Scientist: What surface does the binder cover on this hemerythrin-like domain-containing protein?

The target is: MSTDAIVLLKDDHKNIRTLFRDFENAGENAEKTKGRIVESILEALTVHTYIENEVMYPEVRERVPALEDDVLESYEEHHVADVLCAELSAMRPGDERFDAKTAVLIENVSHHIEEEEKEWFPQVREALGRKELQEIGERMTAAREKAPRRPEQPSALKKTVDAVLS

The starting minibinder is: MTVEELMRRKYRRYRRRYGRAPGAPELFARLDRILRRLRAAPEGEKLRYYARFLKELREFERSLQ

Folding the sequences together gives this model.
């Protein structure tokens, strides 16, 4: 009864998209609600990017050479998301830039998820058999249990981002 | 990879993919403006322009469906 790697990732994407909609539907002055939603977003993304970086992406890079450049780009997209998550974890929902930074995170992650589902996953399914995807799925399930549930310390990441991305 | 480099890679990919699609000239004119503003922007503001760029791509793709 093993679920394949792509199904597991799509389930994460569905949960993440639901959280994004919840944030977007929250009232403009619903600070406590937005704070709880963002905390859930940060946890979901931290776990999701961990299992992709540790398991899925190395496997795809090795077994699907045509996707190597896409995987490398996806690592960079994960780094951008990680920085935004770290910054948001140090903010309060009432901070004047909180909503805008969350919107930037949502846009970055939504694009990333859409590219994976539309362009990547079909090519992975074509290149890998069902048993291979189930084996990767089992490793991702095990990795999820070990995944960090919170972003890295914001002050160190923010300093690095300001030097590189900002 | 810098945000500008990431953006330029996506620009080239989408131009190859959609350069002949309906609405492509208008899309790429908007993307060109966003790129110019990103290049001129302080580093602390570049992610905002990158997010606008990604939003334009997503909306364009939805308009084709």
């Amino acid at each position: 009864m093993s679920t394949d790697a792509i199904v597991l990732l799509k389930d994460d994407h569905k949960n993440i998209r639901t959280l994004f909609r919840d944030f977007e539907n929250a009232g403009e002055n619903a600070e406590k609600t937005k704070g709880r939603i963002v905390e859930s977003i940060l946890e979901a993304l931290t776990v999701h990017t961990y299992i992709e970086n540790e398991v899925m992406y190395p496997e795809v890079r090795e077994r699907v050479p045509a996707l190597e450049d896409d995987v490398l780009e996806s690592y960079e997209e994960h780094h951008v998301a990680d920085v935004l998550c770290a910054e948001l974890s140090a903010m309060r929902p009432g901070d004047e830039r909180f909503d805008a930074k969350t919107a930037v995170l949502i846009e970055n992650v939504s694009h990333h998820i859409e590219e994976e589902e539309k362009e990547w996953f079909p090519q992975v399914r074509e290149a890998l058999g069902r048993k291979e995807l189930q084996e990767i799925g089992e490793r991702m399930t095990a990795a999820r249990e070990k995944a960090p549930r919170r972003p890295e310390q914001p002050s160190a990441l923010k300093k690095t981002v300001d030097a590189v991305l900002s | 990879m810098t945000v500008e480099e990431l953006m330029r890679r996506k620009y080239r990919r989408y131009r190859r993919r959609y350069g002949r699609a309906p609405g492509a000239p208008e899309l790429f004119a908007r993307l060109d403006r966003i790129l110019r503003r990103l290049r001129a922007a302080p580093e602390g503001e570049k992610l905002r322009y990158y997010a606008r760029f990604l939003k334009e791509l997503r909306e364009f793709e939805r308009s084709l469906q």

Colleague: A mostly helical face, rich in acidic side chains, with a histidine among them and a hydrophobic patch alongside. The binder meets it mainly with helices 1 and 3. All structures and outcomes here are computed, not measured. The binder has 65 residues, and every residue we name with a higher number is the target's.

Scientist: The first round combines V3→L, K46→L and L54→M. V3 rests against target L165, K46 has no steady partner, and L54 lies on E107 and H111. Should we expect improvement?

Colleague: No, expect a decline. L3 moves to V80, L46 grazes L165, and M54 keeps only H111. A looser fit around E107 may contribute, but the changes can't be separated. The start remains our baseline.

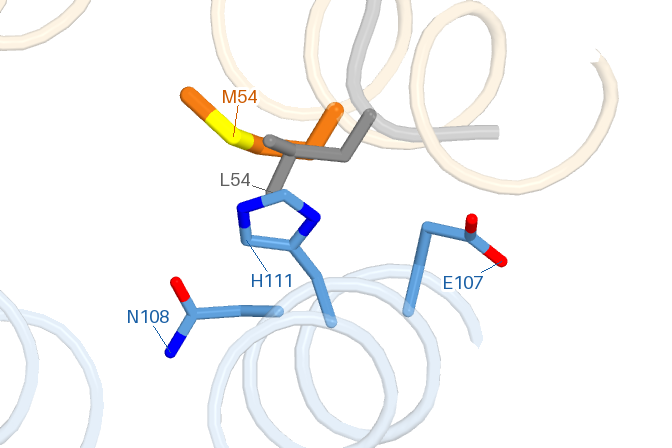
L54→M near target E107, N108 and H111, with the old side chain gray, the new one orange and target residues blue. Dashes in these pictures mark polar contacts in a single prediction; the discussion ignores those that don't recur across predictions.

Scientist: L6 packs against target E73, E43 brushes L165 and S166, and R58 pairs with E107 and touches E114. Should the combination L6→H, E43→Y and R58→H be avoided?

Colleague: Yes, predicted binding drops sharply. No reliable pose emerges, so contacts can't tell us which change is responsible.

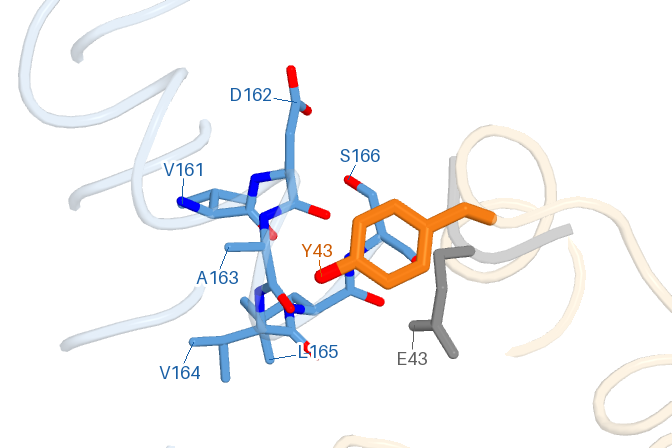
E43→Y, overlaid on the earlier pose, near target residues V161 to S166.

Scientist: R48, in helix 3, only grazes target V104. Can R48→Y out-bind the baseline?

Colleague: Yes, it is predicted to. Y48 lies against R97, A100 and V104 and hydrogen-bonds to R97 and K101. Its ring probably covers the nonpolar patch better, while removing a positive charge near basic target residues. This becomes the baseline.

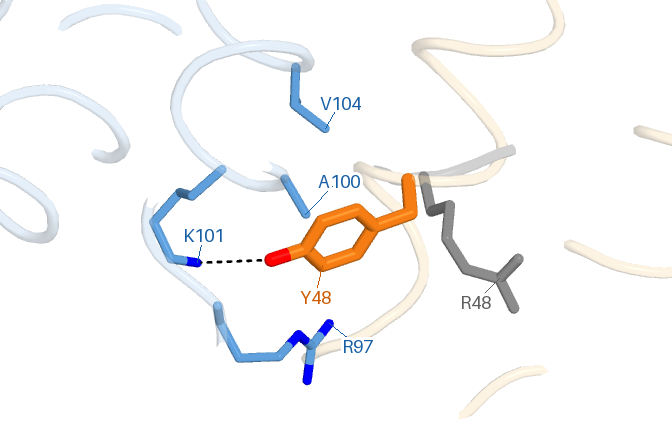
R48→Y with target R97, A100, K101 and V104.

Scientist: K10, in helix 1, forms salt bridges with target E73 and E77, and both packs against and hydrogen-bonds to H111. Is K10→G predicted to bind more strongly?

Colleague: No, it appears far weaker and can't be placed confidently. Glycine has no side chain to link those residues, and may also destabilize the helix.

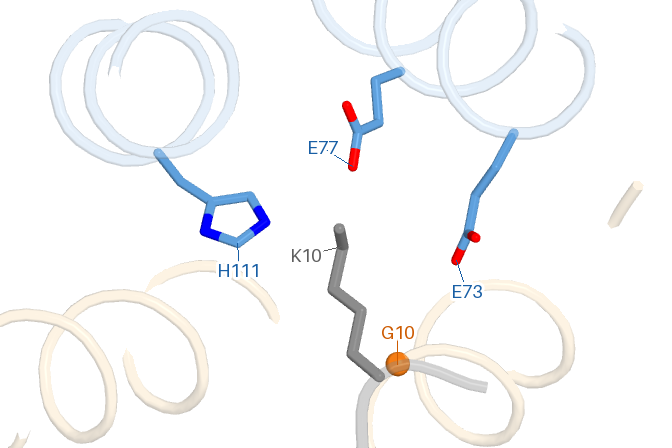
K10→G with target E73, E77 and H111.

Scientist: If we introduced K10→R, keeping a positive charge for those same partners, should we expect improvement?

Colleague: No, expect a steep decline, again without a dependable pose. Charge alone seems insufficient: lysine's compact tip may fit where arginine's broad one cannot.

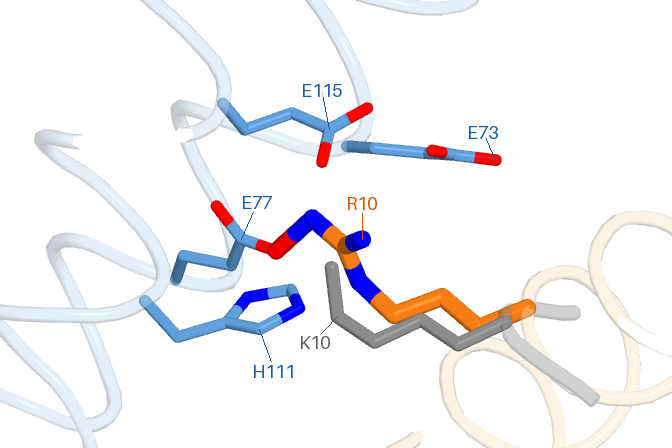
K10→R with target E73, E77, H111 and E115.

Scientist: One turn along, R13 forms salt bridges with target D70 and E73. Should R13→V be avoided?

Colleague: Yes, modelled binding drops. V13 makes no lasting contact, presumably because a short, uncharged side chain can neither reach nor pair with those acids.

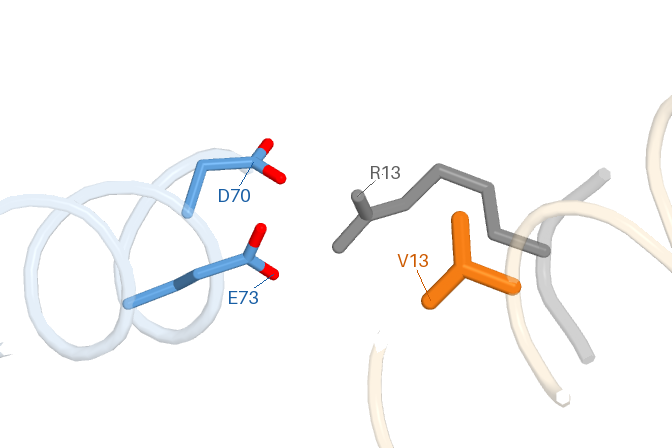
R13→V with target D70 and E73.

Scientist: R17, further along helix 1, pairs with target E115. Can R17→N beat the baseline?

Colleague: No, the prediction is a tie, so R17 stays. N17 has no steady partner, but K10 and R13 pick up E115, which may compensate.

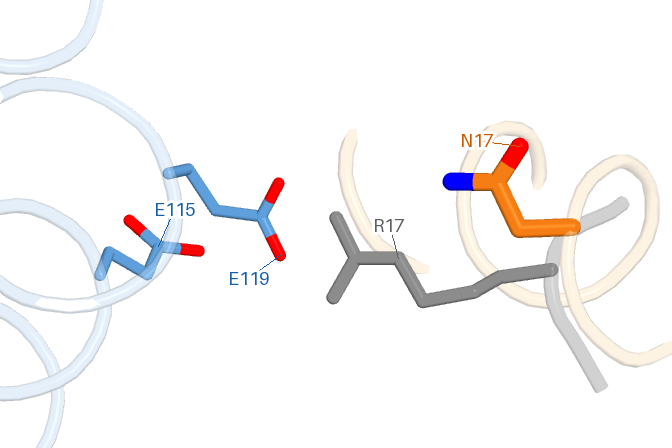
R17→N with target E115 and E119.

Scientist: L47, in helix 3, sits against target V80 and L84. Is L47→F predicted to bind more tightly?

Colleague: No, it appears much weaker. F47 touches V80 and V83, while binder E45 and Y48 lose their hold on R97. The larger ring may fit this patch poorly and displace its neighbours.

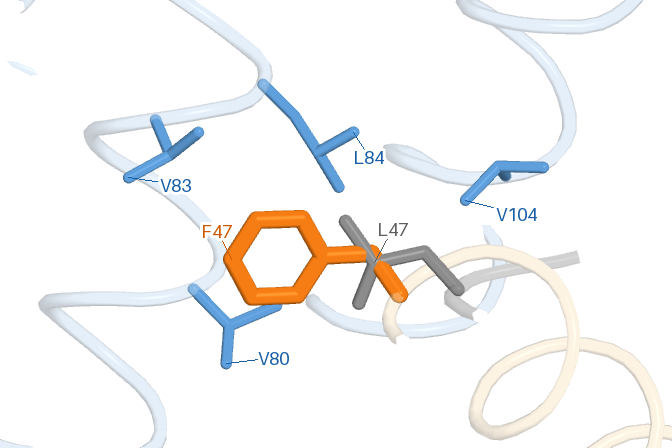
L47→F with target V80, V83, L84 and V104.

Scientist: Y14, in helix 1, hydrogen-bonds to target E115. Should we expect Y14→T to help?

Colleague: No, expect a decline. T14 makes no steady contact, and the binder's links to R97 go too. Threonine is probably too short, though the hydrogen bond can't be the whole explanation, since R17→N also loses it and ties.

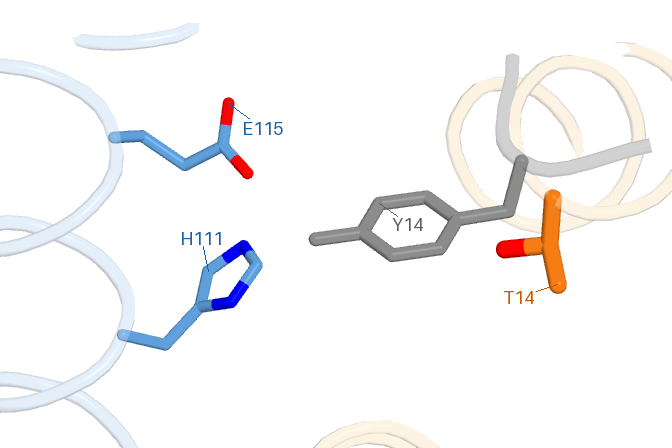
Y14→T with target H111 and E115.

Scientist: Back at R13, the partner of target D70 and E73, should R13→Y be avoided?

Colleague: Yes, computed binding falls steeply. Y13 hydrogen-bonds to E119 instead, and Y14 and R17 let go of E115. Together with the valine result, this suggests the position needs a positive charge.

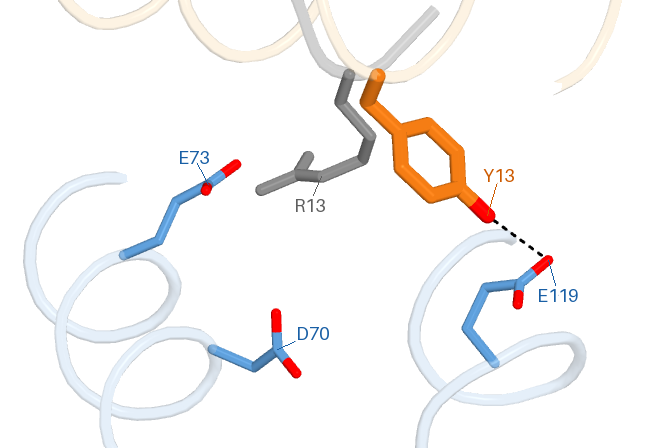
R13→Y with target D70, E73 and E119.

Scientist: E45, in helix 3, forms a salt bridge with target R97. Can E45→D out-bind the baseline?

Colleague: No, it is predicted to tie, and isn't kept. The shorter D45 hardly reaches R97, and Y48 loses that residue too. Those contacts seem dispensable, so Y48's benefit may lie more with A100 and V104.

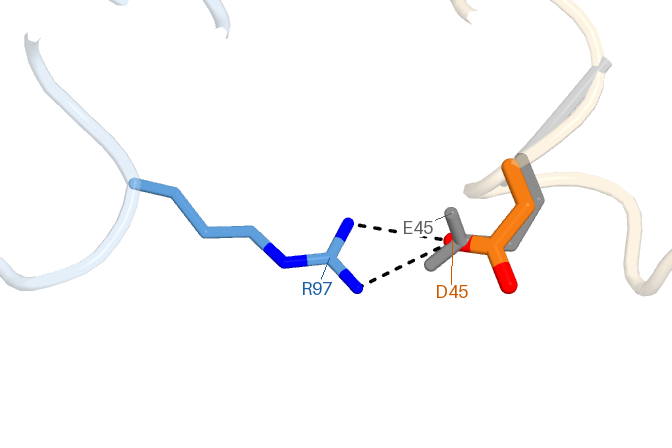
E45→D with target R97.

Scientist: L6 rests on target E73 and E77, L47 on V80 and L84, and Y50 skims E77 and N108. Is a variant with L6→S, L47→V and Y50→R predicted to bind more strongly?

Colleague: No, it appears weaker. R50 pairs with E77, touches V80 and hydrogen-bonds to N108, but S6 keeps only E73 and V47 only L84. Shrinking both leucines may cost more than arginine adds.

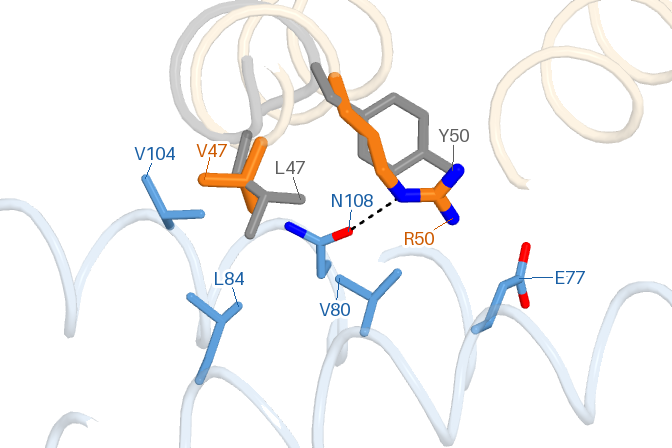
L47→V and Y50→R with target E77, V80, L84, V104 and N108.

Scientist: This round combines R8→L, R17→K and Y50→D. R8 has no steady contact, R17 pairs with target E115, and Y50 brushes E77 and N108. Should we avoid it?

Colleague: Yes, expect a large drop in binding. L8 stays unengaged, K17 switches to E119, and D50 hydrogen-bonds to N108. An acid near E77 could be repelled, although that change isn't isolated.

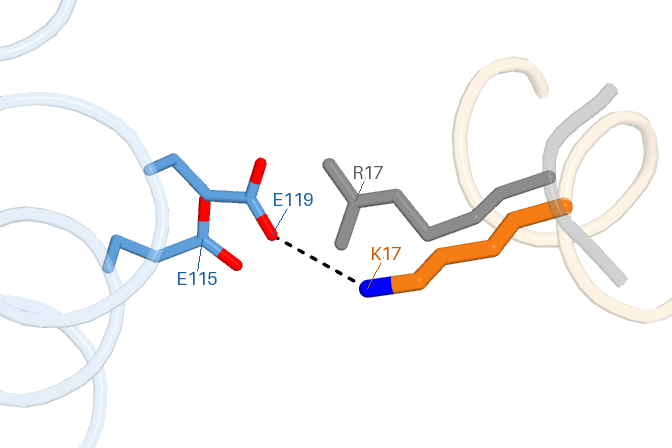
R17→K with target E115 and E119.

Scientist: L54, in helix 3, now packs against target N108 and H111. Can L54→N do better?

Colleague: No, it falls short in the prediction. N54 still touches H111 and hydrogen-bonds to N108. That bond probably doesn't repay the cost of taking an amide out of water and giving up leucine's nonpolar surface.

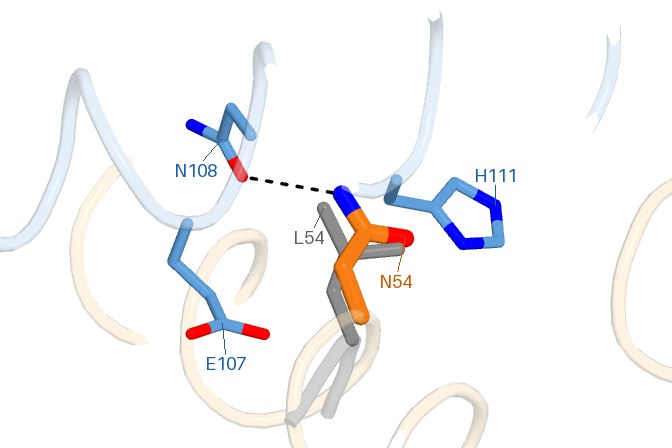
L54→N with target E107, N108 and H111.

Scientist: L6 lies on target E73 and E77, and L57 grazes H111. E61 pairs with K118 but sits near the like charges of E114 and E115. Are L6→M, L57→I and E61→V together predicted to strengthen binding?

Colleague: No, it appears weaker. M6 moves to V80, I57 has no steady contact, V61 scarcely meets K118, and L47 leaves L84. Disturbed packing may outweigh any relief from repulsion.

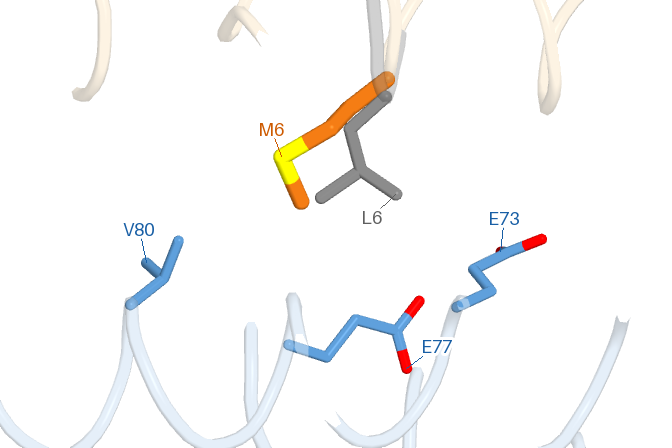
L6→M with target E73, E77 and V80.

Scientist: K10 holds target E73, E77 and H111, Y50 skims E77 and N108, and L57 skims H111. With K10→R, Y50→H and L57→S, should we expect improvement?

Colleague: No, expect a large decline, with no trustworthy pose. K10→R does that alone, so we learn little about the other changes.

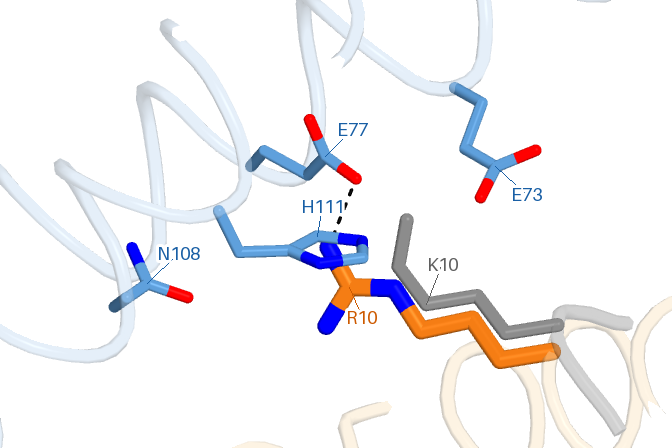
K10→R with target E73, E77, N108 and H111.

Scientist: Take L6 on target E73 and E77, Y50 near E77 and N108, and E61 paired with K118. Should the combination L6→H, Y50→T and E61→D be avoided?

Colleague: Yes, predicted binding drops greatly. Yet H6 keeps both partners and adds a hydrogen bond to E77, T50 grazes N108, and D61 still pairs with K118 beside E114. E115 trades binder Y14 and R17 for K10 and R13. These contacts don't explain so large a loss.

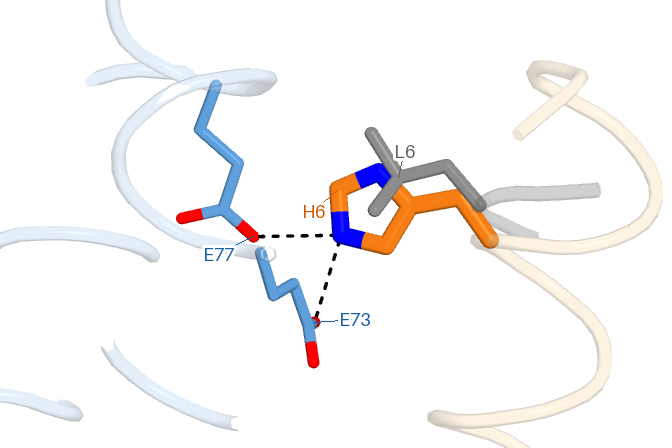
L6→H with target E73 and E77.

Scientist: E61, late in helix 3, has that salt bridge to target K118 and the acidic neighbours E114 and E115. Can E61→L alone out-bind the baseline?

Colleague: Yes, the prediction says it can, and it is carried forward. The pose shifts, L61 lightly touches E114, E115 and E119, and K10 and R13 gain salt bridges to E115, with R13 also reaching E119. Removing repulsion probably lets the binder settle better. Valine removes the charge too, but its accompanying changes may mask any benefit.

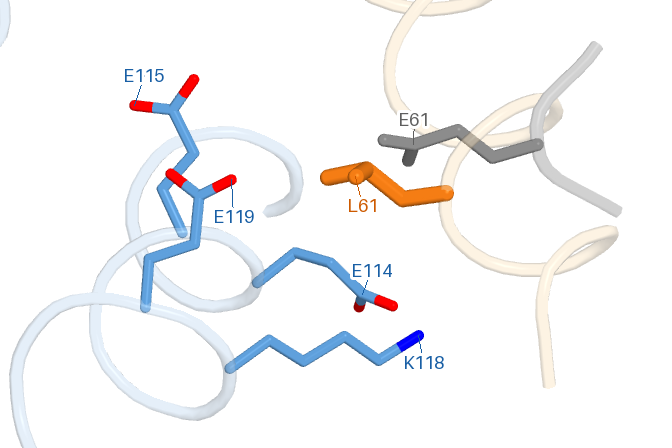
E61→L with target E114, E115, K118 and E119.

Scientist: On this baseline, R9 brushes target D69 and E73, Y18 hydrogen-bonds to E119, and L57 rests on H111. Is a variant with R9→K, Y18→H and L57→T predicted to bind more strongly?

Colleague: Yes, it appears stronger and becomes the baseline. K9 grazes E73, H18 keeps the bond to E119, and T57 hydrogen-bonds to H111. New hydrogen bonds involving backbone link R17 to A66, L54 to H111 and L61 to K118. This polar network may explain the gain, but no single change can take the credit.

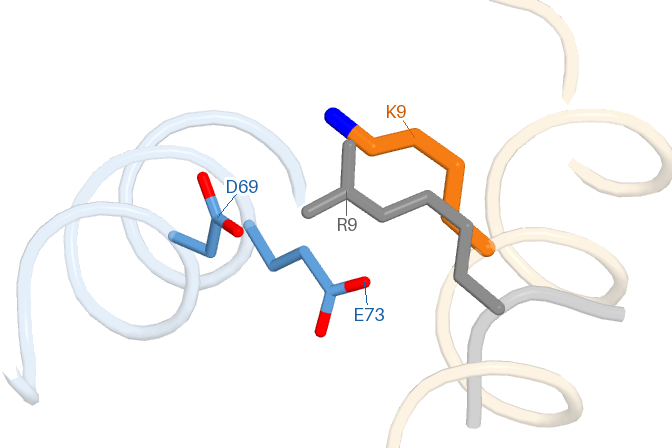
R9→K with target D69 and E73.

Scientist: Which design ranks highest overall?

Colleague: The one carrying R9→K, Y18→H, R48→Y, L57→T and E61→L. It is predicted to bind far better than the start, with a confidently modelled interface.

Its sequence is: MTVEELMRKKYRRYRRRHGRAPGAPELFARLDRILRRLRAAPEGEKLYYYARFLKETREFLRSLQ

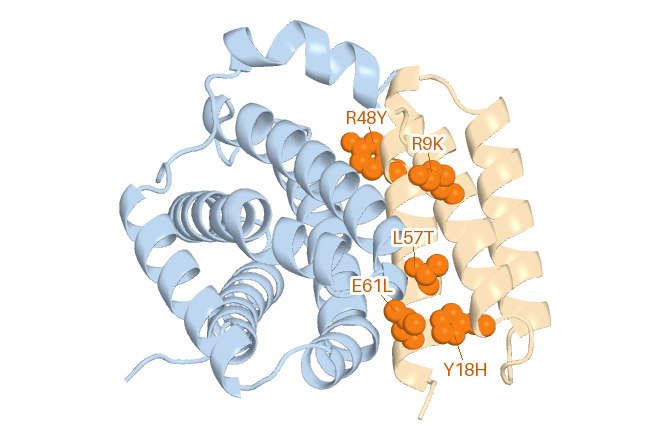
The final complex, with the target pale blue, the binder pale orange and side chains that differ from the start as orange spheres.

Scientist: So what does this target want from a binder?

Colleague: On helix 1, the predictions favor positive charges facing the acids: specifically lysine at 10, for target E73, E77 and H111, and arginine at 13, for D70 and E73. Tyrosine at 14 supplies the reach to E115. Leucine at 6 is the safer choice, though it is only ever replaced alongside other changes.

On helix 3, they favor leucine at 47 and tyrosine at 48 over the hydrophobic patch around V104, leucine at 54 against N108 and H111, and an uncharged leucine at 61 beside E114 and E115. Positions 17 and 45 tolerate the single changes tried.

They argue against glycine or even arginine at 10, losing the charge at 13, shortening 14, a bulky ring at 47, a polar amide at 54, and an acid at 61, even one that makes a salt bridge.